The target is myosin-2 essential light chain from Endopterygota.

Target sequence: MHSFVWFFQAAYTEDQLAEFQEAFNLFDNRGDGKIQLAQVGECLRALGQNPTESDVKKCTHQLKPDERISFEVFLPIYQAISKARSGDTADDFIEGLRHFDKDASGYISSAELRHLLTTLGEKLTDEDVEQLLANMEDQQGNVNYEEFVRMVMSG

Starting binder sequence: SSLSNMILVALYFSGQYRRLKELLEEAGGEISEEEREEALEAFKRSFRVTAGFYDIEPEDAEEILESILRNA

This is the structural model for those sequences.
């Protein structure tokens, strides 16, 4: 059993992962655990997704045109495509921040949010960070992260 | 905007990385070093695919990924 499943276990049940593997295996003509890059779209459609060619290219543009794709590479592609079809993409981003909200309060401290924003390095200046937080921080030094995500999404 | 996408993806995967570290910590000695490495590679792969989907340039994506791994 490959440990990459540990990363995906919160997103998918074992039955779902088995279904994805079975569909993937139908495209594995060589029986070597890989499919062609050109087959990715068809495999996604067999699993009920309706990606555009652009969507697939965005997920795979770092791969060479003749590269064969393992299930470990296919699964995150499926995940990205399937999330794009949800009715509210904000929910995915909000869930990412929920891991920092141990009390399930709906809030994250502004200090922790600033720390997380340092992952963008020079792409986000100190002035940019202060502008993002200027009207979001409450009197307790906390930020409603759902409101923060929606603000960032609005541009 | 490109900056908005980078912020959102970076924050999302910072959360996913914290969750991964917690799961690996809880597993302790029940999983091998190879299994830990495979889980980390799955995280990185998921990040790169998602960054591409949101039109984040590969160079920017790699810099953000390195920072997430360092800062968590």
């Amino acid at each position: 059993m490959h440990s990459f499943v540990w990363f995906f276990q919160a997103a998918y049940t074992e039955d779902q992962l088995a279904e994805f593997q079975e569909a993937f295996n139908l495209f594995d003509n060589r029986g070597d655990g890989k499919i062609q890059l050109a087959q990715v779209g068809e495999c996604l459609r067999a699993l009920g997704q309706n990606p555009t060619e652009s969507d697939v290219k965005k997920c795979t543009h770092q791969l060479k045109p003749d590269e064969r794709i393992s299930f470990e590479v296919f699964l995150p592609i499926y995940q990205a495509i399937s999330k794009a079809r949800s009715g509210d993409t904000a929910d995915d981003f909000i869930e990412g921040l929920r891991h920092f909200d141990k009390d399930a309060s709906g809030y994250i401290s502004s200090a922790e949010l600033r720390h997380l924003l340092t992952t963008l390095g020079e792409k986000l200046t100190d002035e940019d960070v202060e502008q993002l937080l200027a009207n979001m921080e409450d009197q307790q030094g906390n930020v409603n992260y759902e409101e923060f995500v929606r603000m960032v999404m609005s541009g | 905007s490109s900056l908005s996408n980078m912020i959102l993806v970076a924050l999302y995967f910072s959360g996913q990385y914290r969750r991964l570290k917690e799961l690996l910590e809880e597993a302790g000695g029940e999983i091998s070093e190879e299994e830990r490495e495979e889980a980390l590679e799955a995280f990185k792969r998921s990040f790169r695919v998602t960054a591409g989907f949101y039109d984040i340039e590969p160079e920017d994506a790699e810099e953000i990924l390195e920072s997430i791994l360092r800062n968590a």

All structures and binding changes described here come from computational prediction, not from measurement.

## Step 1: L23R

Leu23, in the binder's first helix, only grazes target Trp6. The prediction makes L23R a winner for binding, and it is carried forward. Arg23 lies against target Trp6 and Ala10 and hydrogen-bonds to the backbone of Trp6 and Phe7. Its long stem and polar tip probably let it engage both side chains and backbone.

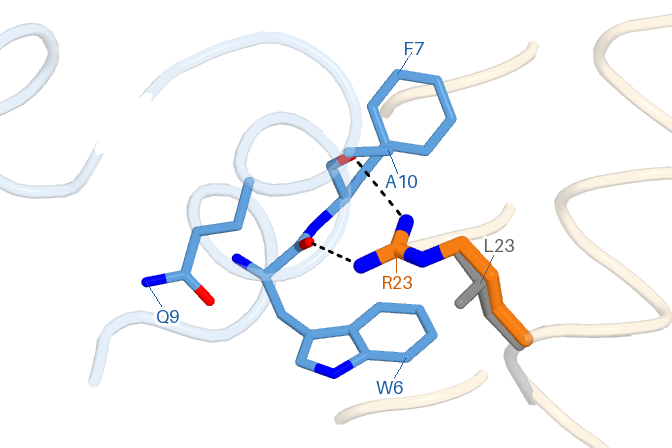
L23R near target Trp6, Phe7 and Ala10, with the old side chain gray, the new one orange and target residues blue. Dashes in these pictures mark polar contacts in a single prediction; some don't hold up in repeat predictions, and the text doesn't count them.

## Step 2: L3V/L11I/V49A

In helix 1, binder Leu3 touches target Leu124, and Leu11 sits among target Leu97, Leu113, Leu116, Leu117 and Phe148. Val49, in helix 2, meets target Cys59, Pro76 and Ile77. Introducing L3V/L11I/V49A brings a predicted decline in binding. Val3 makes only glancing contact, Ile11 keeps only Leu97, and Ala49 loses Cys59. Reduced hydrophobic packing is a plausible cause, though this step cannot say at which position.

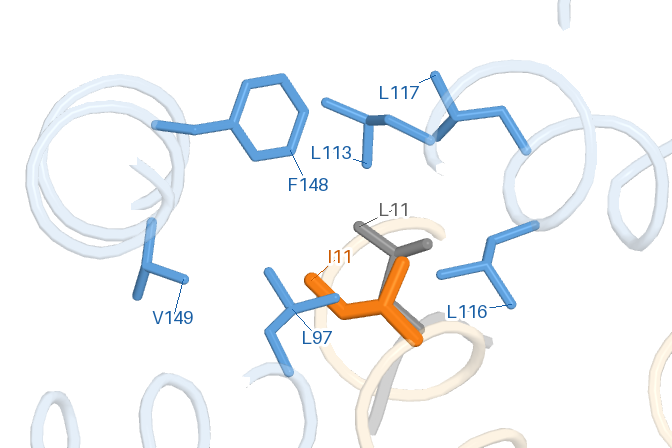
L11I with target Leu97, Leu113, Leu116, Leu117 and Phe148.

## Step 3: I7F/R48F/S67Y

Binder Ile7 contacts target Leu120, Leu124 and Val152, Arg48 has no steady partner, and Ser67, in helix 3, touches target Thr119. Once I7F/R48F/S67Y is in place, the binder is predicted to bind more loosely. Phe48 finds no partner, and Tyr67 adds target Leu120. Phe7 shifts to target Leu117 and Phe148, which binder Leu11 loses, so the ring may crowd its neighbor.

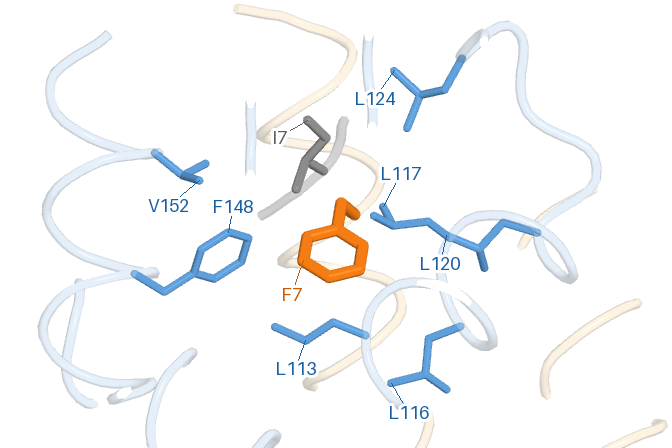
I7F with target Leu117, Leu120, Leu124, Phe148 and Val152.

## Step 4: G15P/A39I/D60Y

Binder Gly15 skims target Gly96, His99 and Phe100, Ala39 touches target Trp6, and Asp60 forms a salt bridge with target Lys123. Engineered into the best design so far, G15P/A39I/D60Y roughly preserves predicted binding and is not kept. Pro15 settles against Gly96 and Phe100, and Ile39 adds target Ser3 and Phe7. Losing the salt bridge and some of binder Leu11's packing may offset these gains.

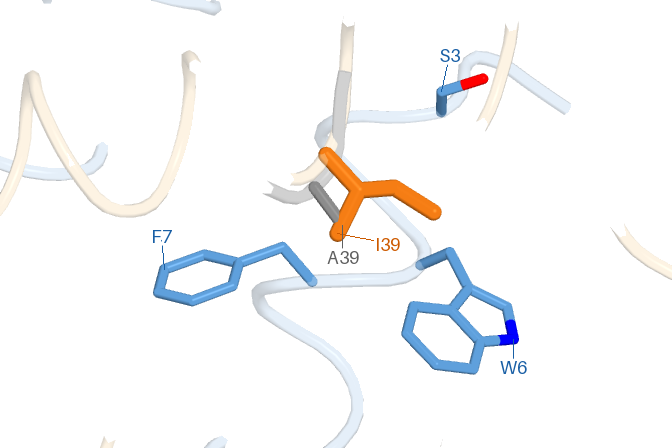
A39I with target Ser3, Trp6 and Phe7.

## Step 5: A42G

Ala42, in binder helix 2, rests on target Phe7. With A42G, the binder's modelled hold loosens. Gly42 only brushes target Phe4, Phe7 and Phe8. The missing methyl group probably matters both for packing and for helix stability.

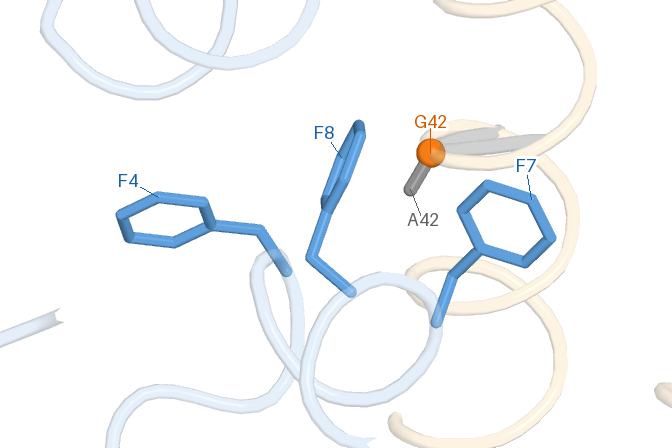
A42G with target Phe4, Phe7 and Phe8.

## Step 6: Y54R

Tyr54, at the end of binder helix 2, lies against target Phe93. Y54R comes out as a loser for predicted binding. Arg54 touches target Thr89 instead, suggesting that a charged chain is a poor substitute for the aromatic contact.

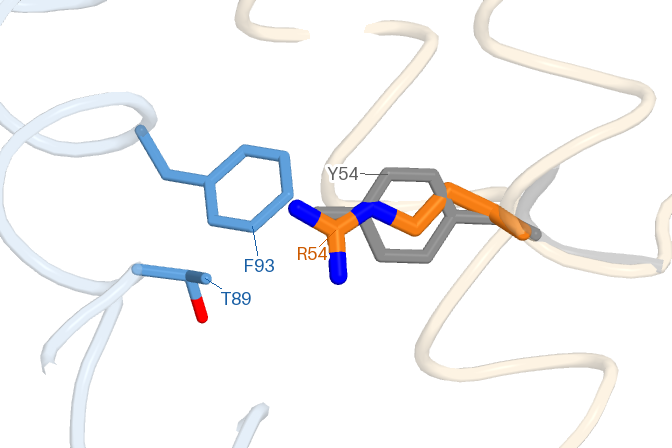
Y54R with target Thr89 and Phe93.

## Step 7: L11I

Binder Leu11 occupies the target's hydrophobic pocket around Leu97, Leu116 and Phe148. Introducing L11I alone yields no real shift in predicted binding, and leucine stays. Ile11 retains only Leu97, so the contacts do not explain this tolerance. The decline in step 2 more likely involves L3V, V49A or the combination.

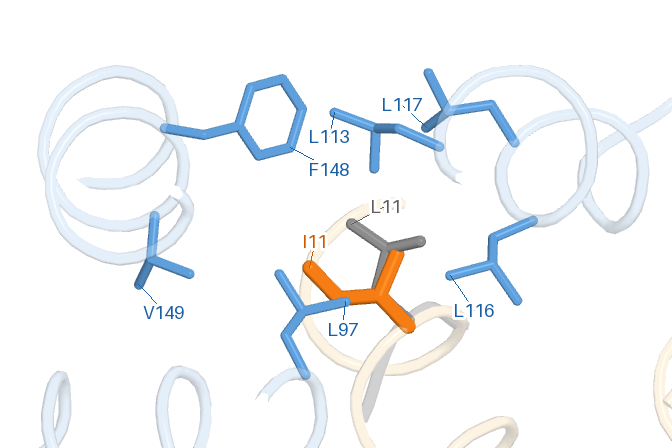
L11I with target Leu97, Leu116 and Phe148.

## Step 8: S14A/R23E/F53L

Binder Ser14 grazes target Phe100, Leu116 and Thr119, and Arg23 bonds to the target backbone at Trp6 and Phe7. Phe53, in helix 2, contacts target Asp55, Cys59, Ile81 and Ala84. Once S14A/R23E/F53L is made, the binder is expected to bind about as before, and the set is not kept. Ala14 remains marginal, Glu23 loses the hydrogen bonds, and Leu53 trades Ala84 for Ala80. Either those bonds are dispensable or other changes compensate, such as binder Ala27 regaining target Trp6.

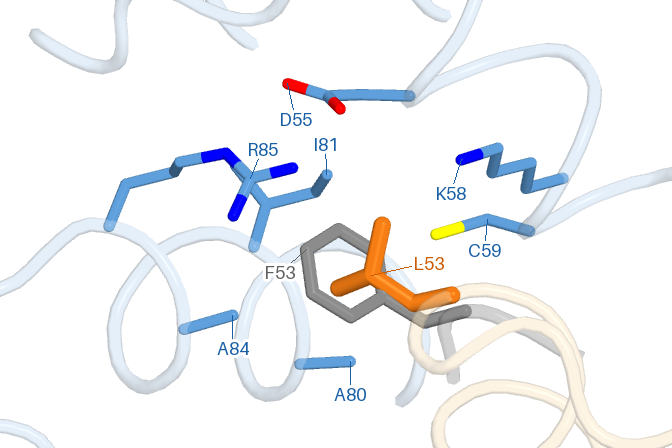
F53L with target Asp55, Cys59, Ala80, Ile81 and Ala84.

## Step 9: E35D/F53L/P58D

Binder Glu35 touches target Ser3, Phe53 lies by target Cys59 and Ile81, and Pro58, in helix 3, has no steady contact. Built into the best design so far, E35D/F53L/P58D tightens predicted binding, and all three mutations are carried forward. Asp35 keeps Ser3, Leu53 again picks up target Ala80, and Asp58 hydrogen-bonds to target His61 and Gln62. These new bonds to a polar loop are an appealing explanation, but no variant isolates them.

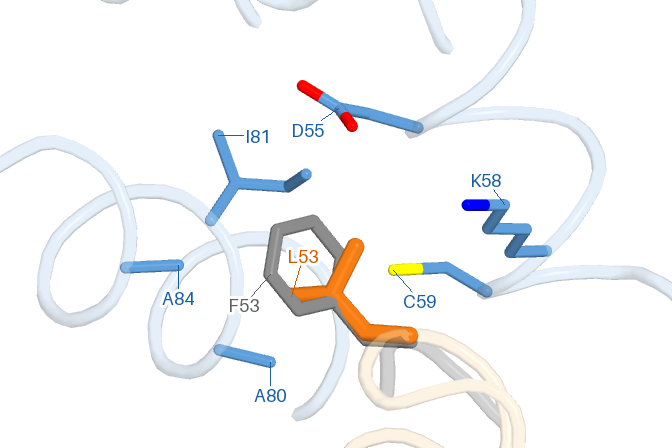
F53L with target Asp55, Cys59, Ala80 and Ile81.

## Step 10: I31V

Ile31, in the binder's first loop, touches target Trp6. With I31V, the predicted hold is essentially unchanged, and isoleucine stays. Val31 still reaches Trp6, so the extra carbon appears unnecessary.

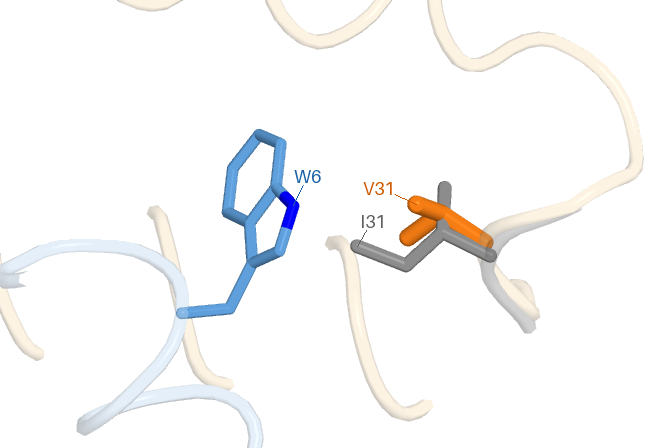
I31V with target Trp6.

## Step 11: Y12F

Tyr12, in binder helix 1, covers target Asp92, Phe93 and Gly96. Y12F is neutral for predicted binding and is not kept. Phe12 holds the same contacts and adds target Lys83, suggesting that the hydroxyl contributes little.

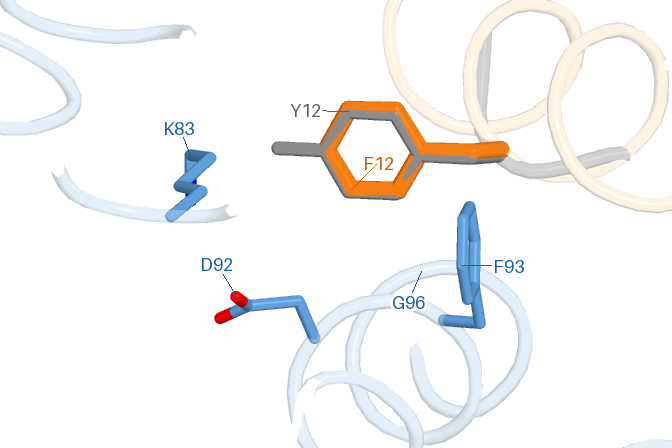
Y12F with target Lys83, Asp92, Phe93 and Gly96.

## Step 12: L20F/R23W/L53M

Binder Leu20 and Arg23 both engage target Trp6 and Phe7, while Leu53 sits against target Asp55, Cys59, Ala80 and Ile81. Introducing L20F/R23W/L53M produces a decline in computed binding. Phe20 and Trp23 touch only Trp6, the Arg23 hydrogen bonds disappear, and Met53 swaps Ala80 for Ala84. Binder Leu24 and Ile31 also lose Trp6, so the two new rings may disturb the packing around it.

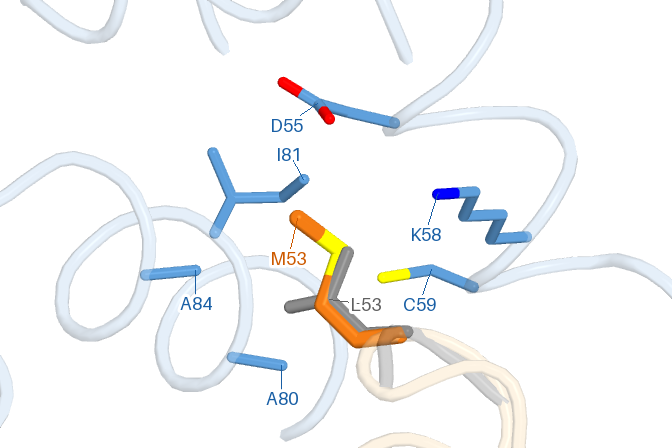
L53M with target Cys59, Ala80, Ile81 and Ala84.

## Step 13: R18E

Arg18, in binder helix 1, touches target Phe100 and pairs with Glu112, but also lies near the target's positively charged Lys102. Once R18E is in place, the binder is predicted to bind much as before, and arginine stays. Glu18 rests on target His99 and Phe100. Losing a salt bridge and relieving a repulsion may cancel out.

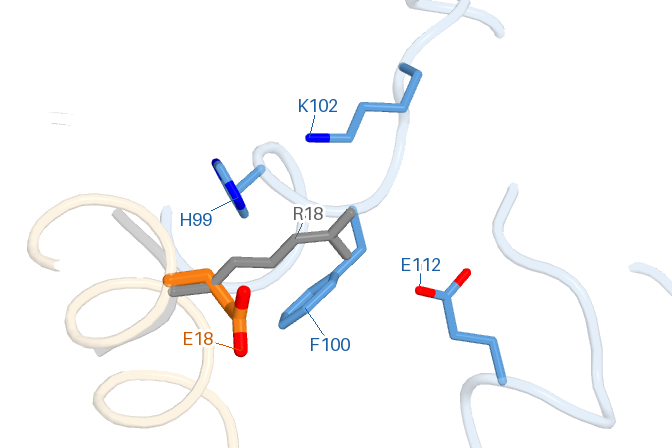
R18E with target His99, Phe100, Lys102 and Glu112.

## Step 14: L8E/E38R/N71Y

Binder Leu8 contacts target Phe93, Val152 and Met153, while Glu38 and Asn71 hydrogen-bond to target Ser3 and Thr118, respectively. Added to the best design so far, L8E/E38R/N71Y loosens predicted binding. Glu8 keeps only Phe93, and both hydrogen bonds are lost, although the Tyr71 backbone bonds to target His115. Placing a charge in a hydrophobic patch is a likely cost, though it is not tested alone.

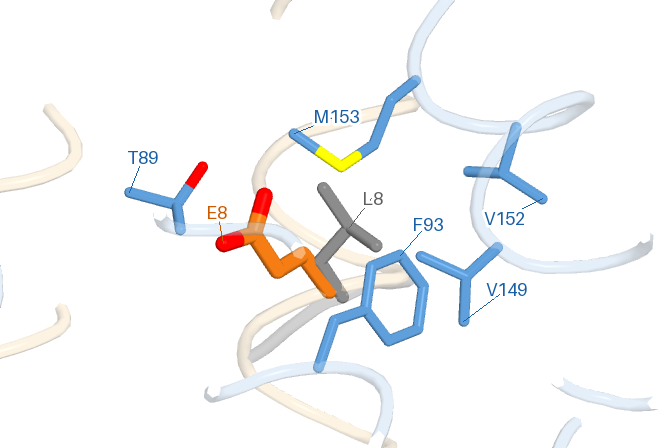
L8E with target Phe93, Val152 and Met153.

## Step 15: Y12I/G52E/I68H

Binder Tyr12 lies across target Asp92, Phe93 and Gly96, Gly52 skims target Lys58 and His61, and Ile68 touches target Thr119. With Y12I/G52E/I68H, the modelled hold loosens sharply. Ile12 loses Gly96, Glu52 hydrogen-bonds to target Gln62, and His68 keeps Thr119. Binder Leu11 also loses some packing. Removing the ring at position 12 may contribute, but these modest contact changes do not explain so large a drop.

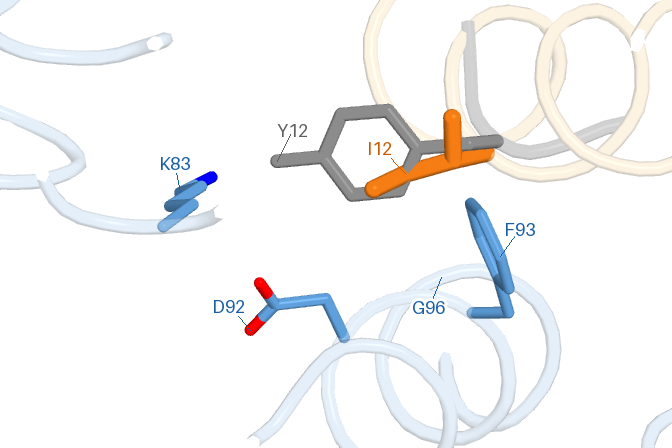
Y12I with target Asp92, Phe93 and Gly96.

## Step 16: L3Y/E38W/R45N

Binder Leu3 touches target Leu124, and Glu38 bonds to target Ser3. Arg45, in helix 2, runs along target Val73 and Pro76 and forms a salt bridge with Glu72. The prediction marks L3Y/E38W/R45N as a loser for binding. Tyr3 keeps Leu124, Trp38 touches Ser3 without the hydrogen bond, and Asn45 only grazes Pro76. Losing the arginine's reach and charge is a plausible cause, among others.

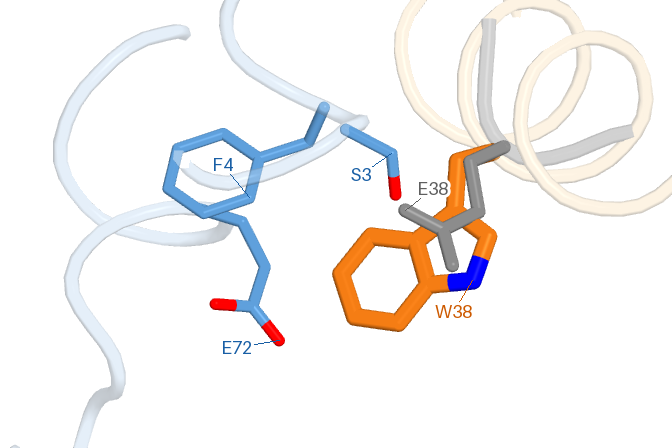
E38W with target Ser3, Phe4 and Glu72.

## Step 17: S67N

Ser67, in binder helix 3, touches target Thr119. Introducing S67N gives no appreciable shift in predicted binding, and serine stays. Asn67 adds a hydrogen bond to the Thr119 backbone, while binder Ile64 loses target Lys123, perhaps an even trade.

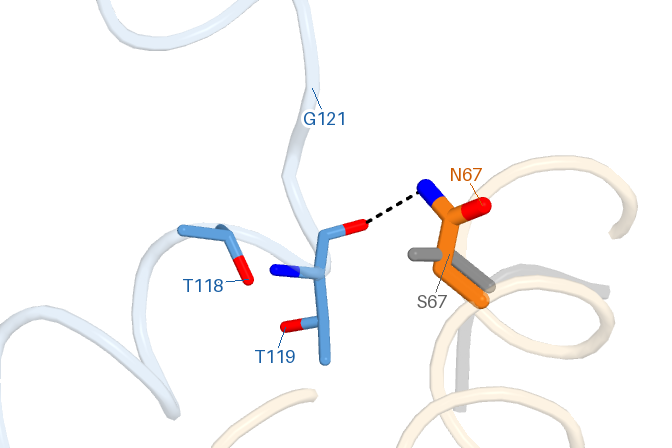
S67N with target Thr118, Thr119 and Gly121.

## Step 18: L11I

Binder Leu11 still fills the pocket lined by target Leu97, Leu113, Leu116, Leu117 and Phe148. Once L11I is made in this newer background, the binder is predicted to bind about as before, and leucine stays. Ile11 again keeps only Leu97, and the contacts leave the tolerance unexplained.

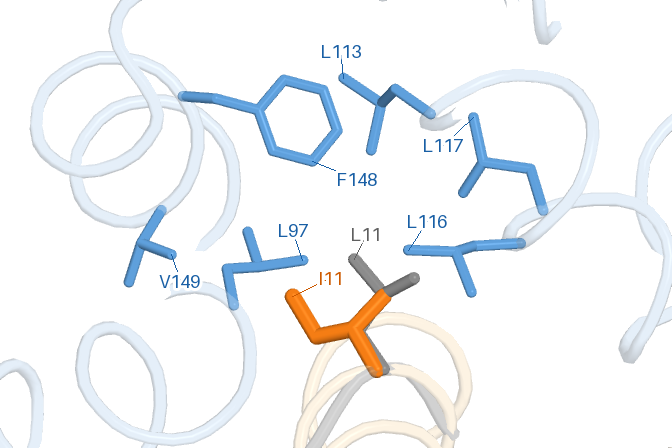
L11I with target Leu97, Leu113, Leu116, Leu117 and Phe148.

## What the predictions favor

The best design overall comes from step 9 and carries L23R/E35D/F53L/P58D. It is predicted to bind far better than the starting design, with a confidently modelled interface.

Final binder sequence: SSLSNMILVALYFSGQYRRLKERLEEAGGEISEEDREEALEAFKRSFRVTAGLYDIEDEDAEEILESILRNA

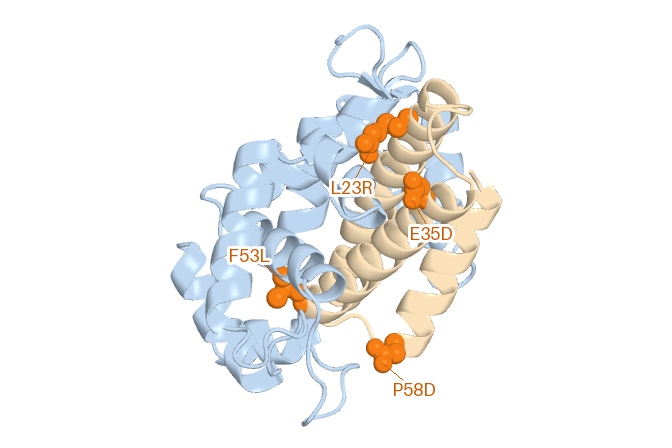
The final complex, with the target pale blue, the binder pale orange and side chains that differ from the start as orange spheres.

The predictions favor a hydrophobic face on binder helix 1, with aliphatic residues at positions 3, 7, 8 and 11 against the target surface that includes Leu97, Leu120, Leu124, Phe148 and Val152. Position 11 accepts leucine or isoleucine, and position 12 tyrosine or phenylalanine. Tyr54 supplies a further aromatic contact with target Phe93.

Around target Trp6 and Phe7, they favor arginine over leucine at binder position 23, alanine over glycine at 42, and isoleucine or valine at 31. Binder Val49 and Leu53 cover target Cys59 and its neighbors. The best design also pairs binder Glu38 with target Ser3, Arg45 with Glu72, and Asp58 with His61 and Gln62, although none of these pairings is tested alone.

The clearest changes to avoid are glycine at binder position 42 and arginine at 54. Combined mutations also caution against a charge at 8, larger rings at 7, 20 and 23, shorter side chains at 3, 45 and 49, and above all Y12I/G52E/I68H together.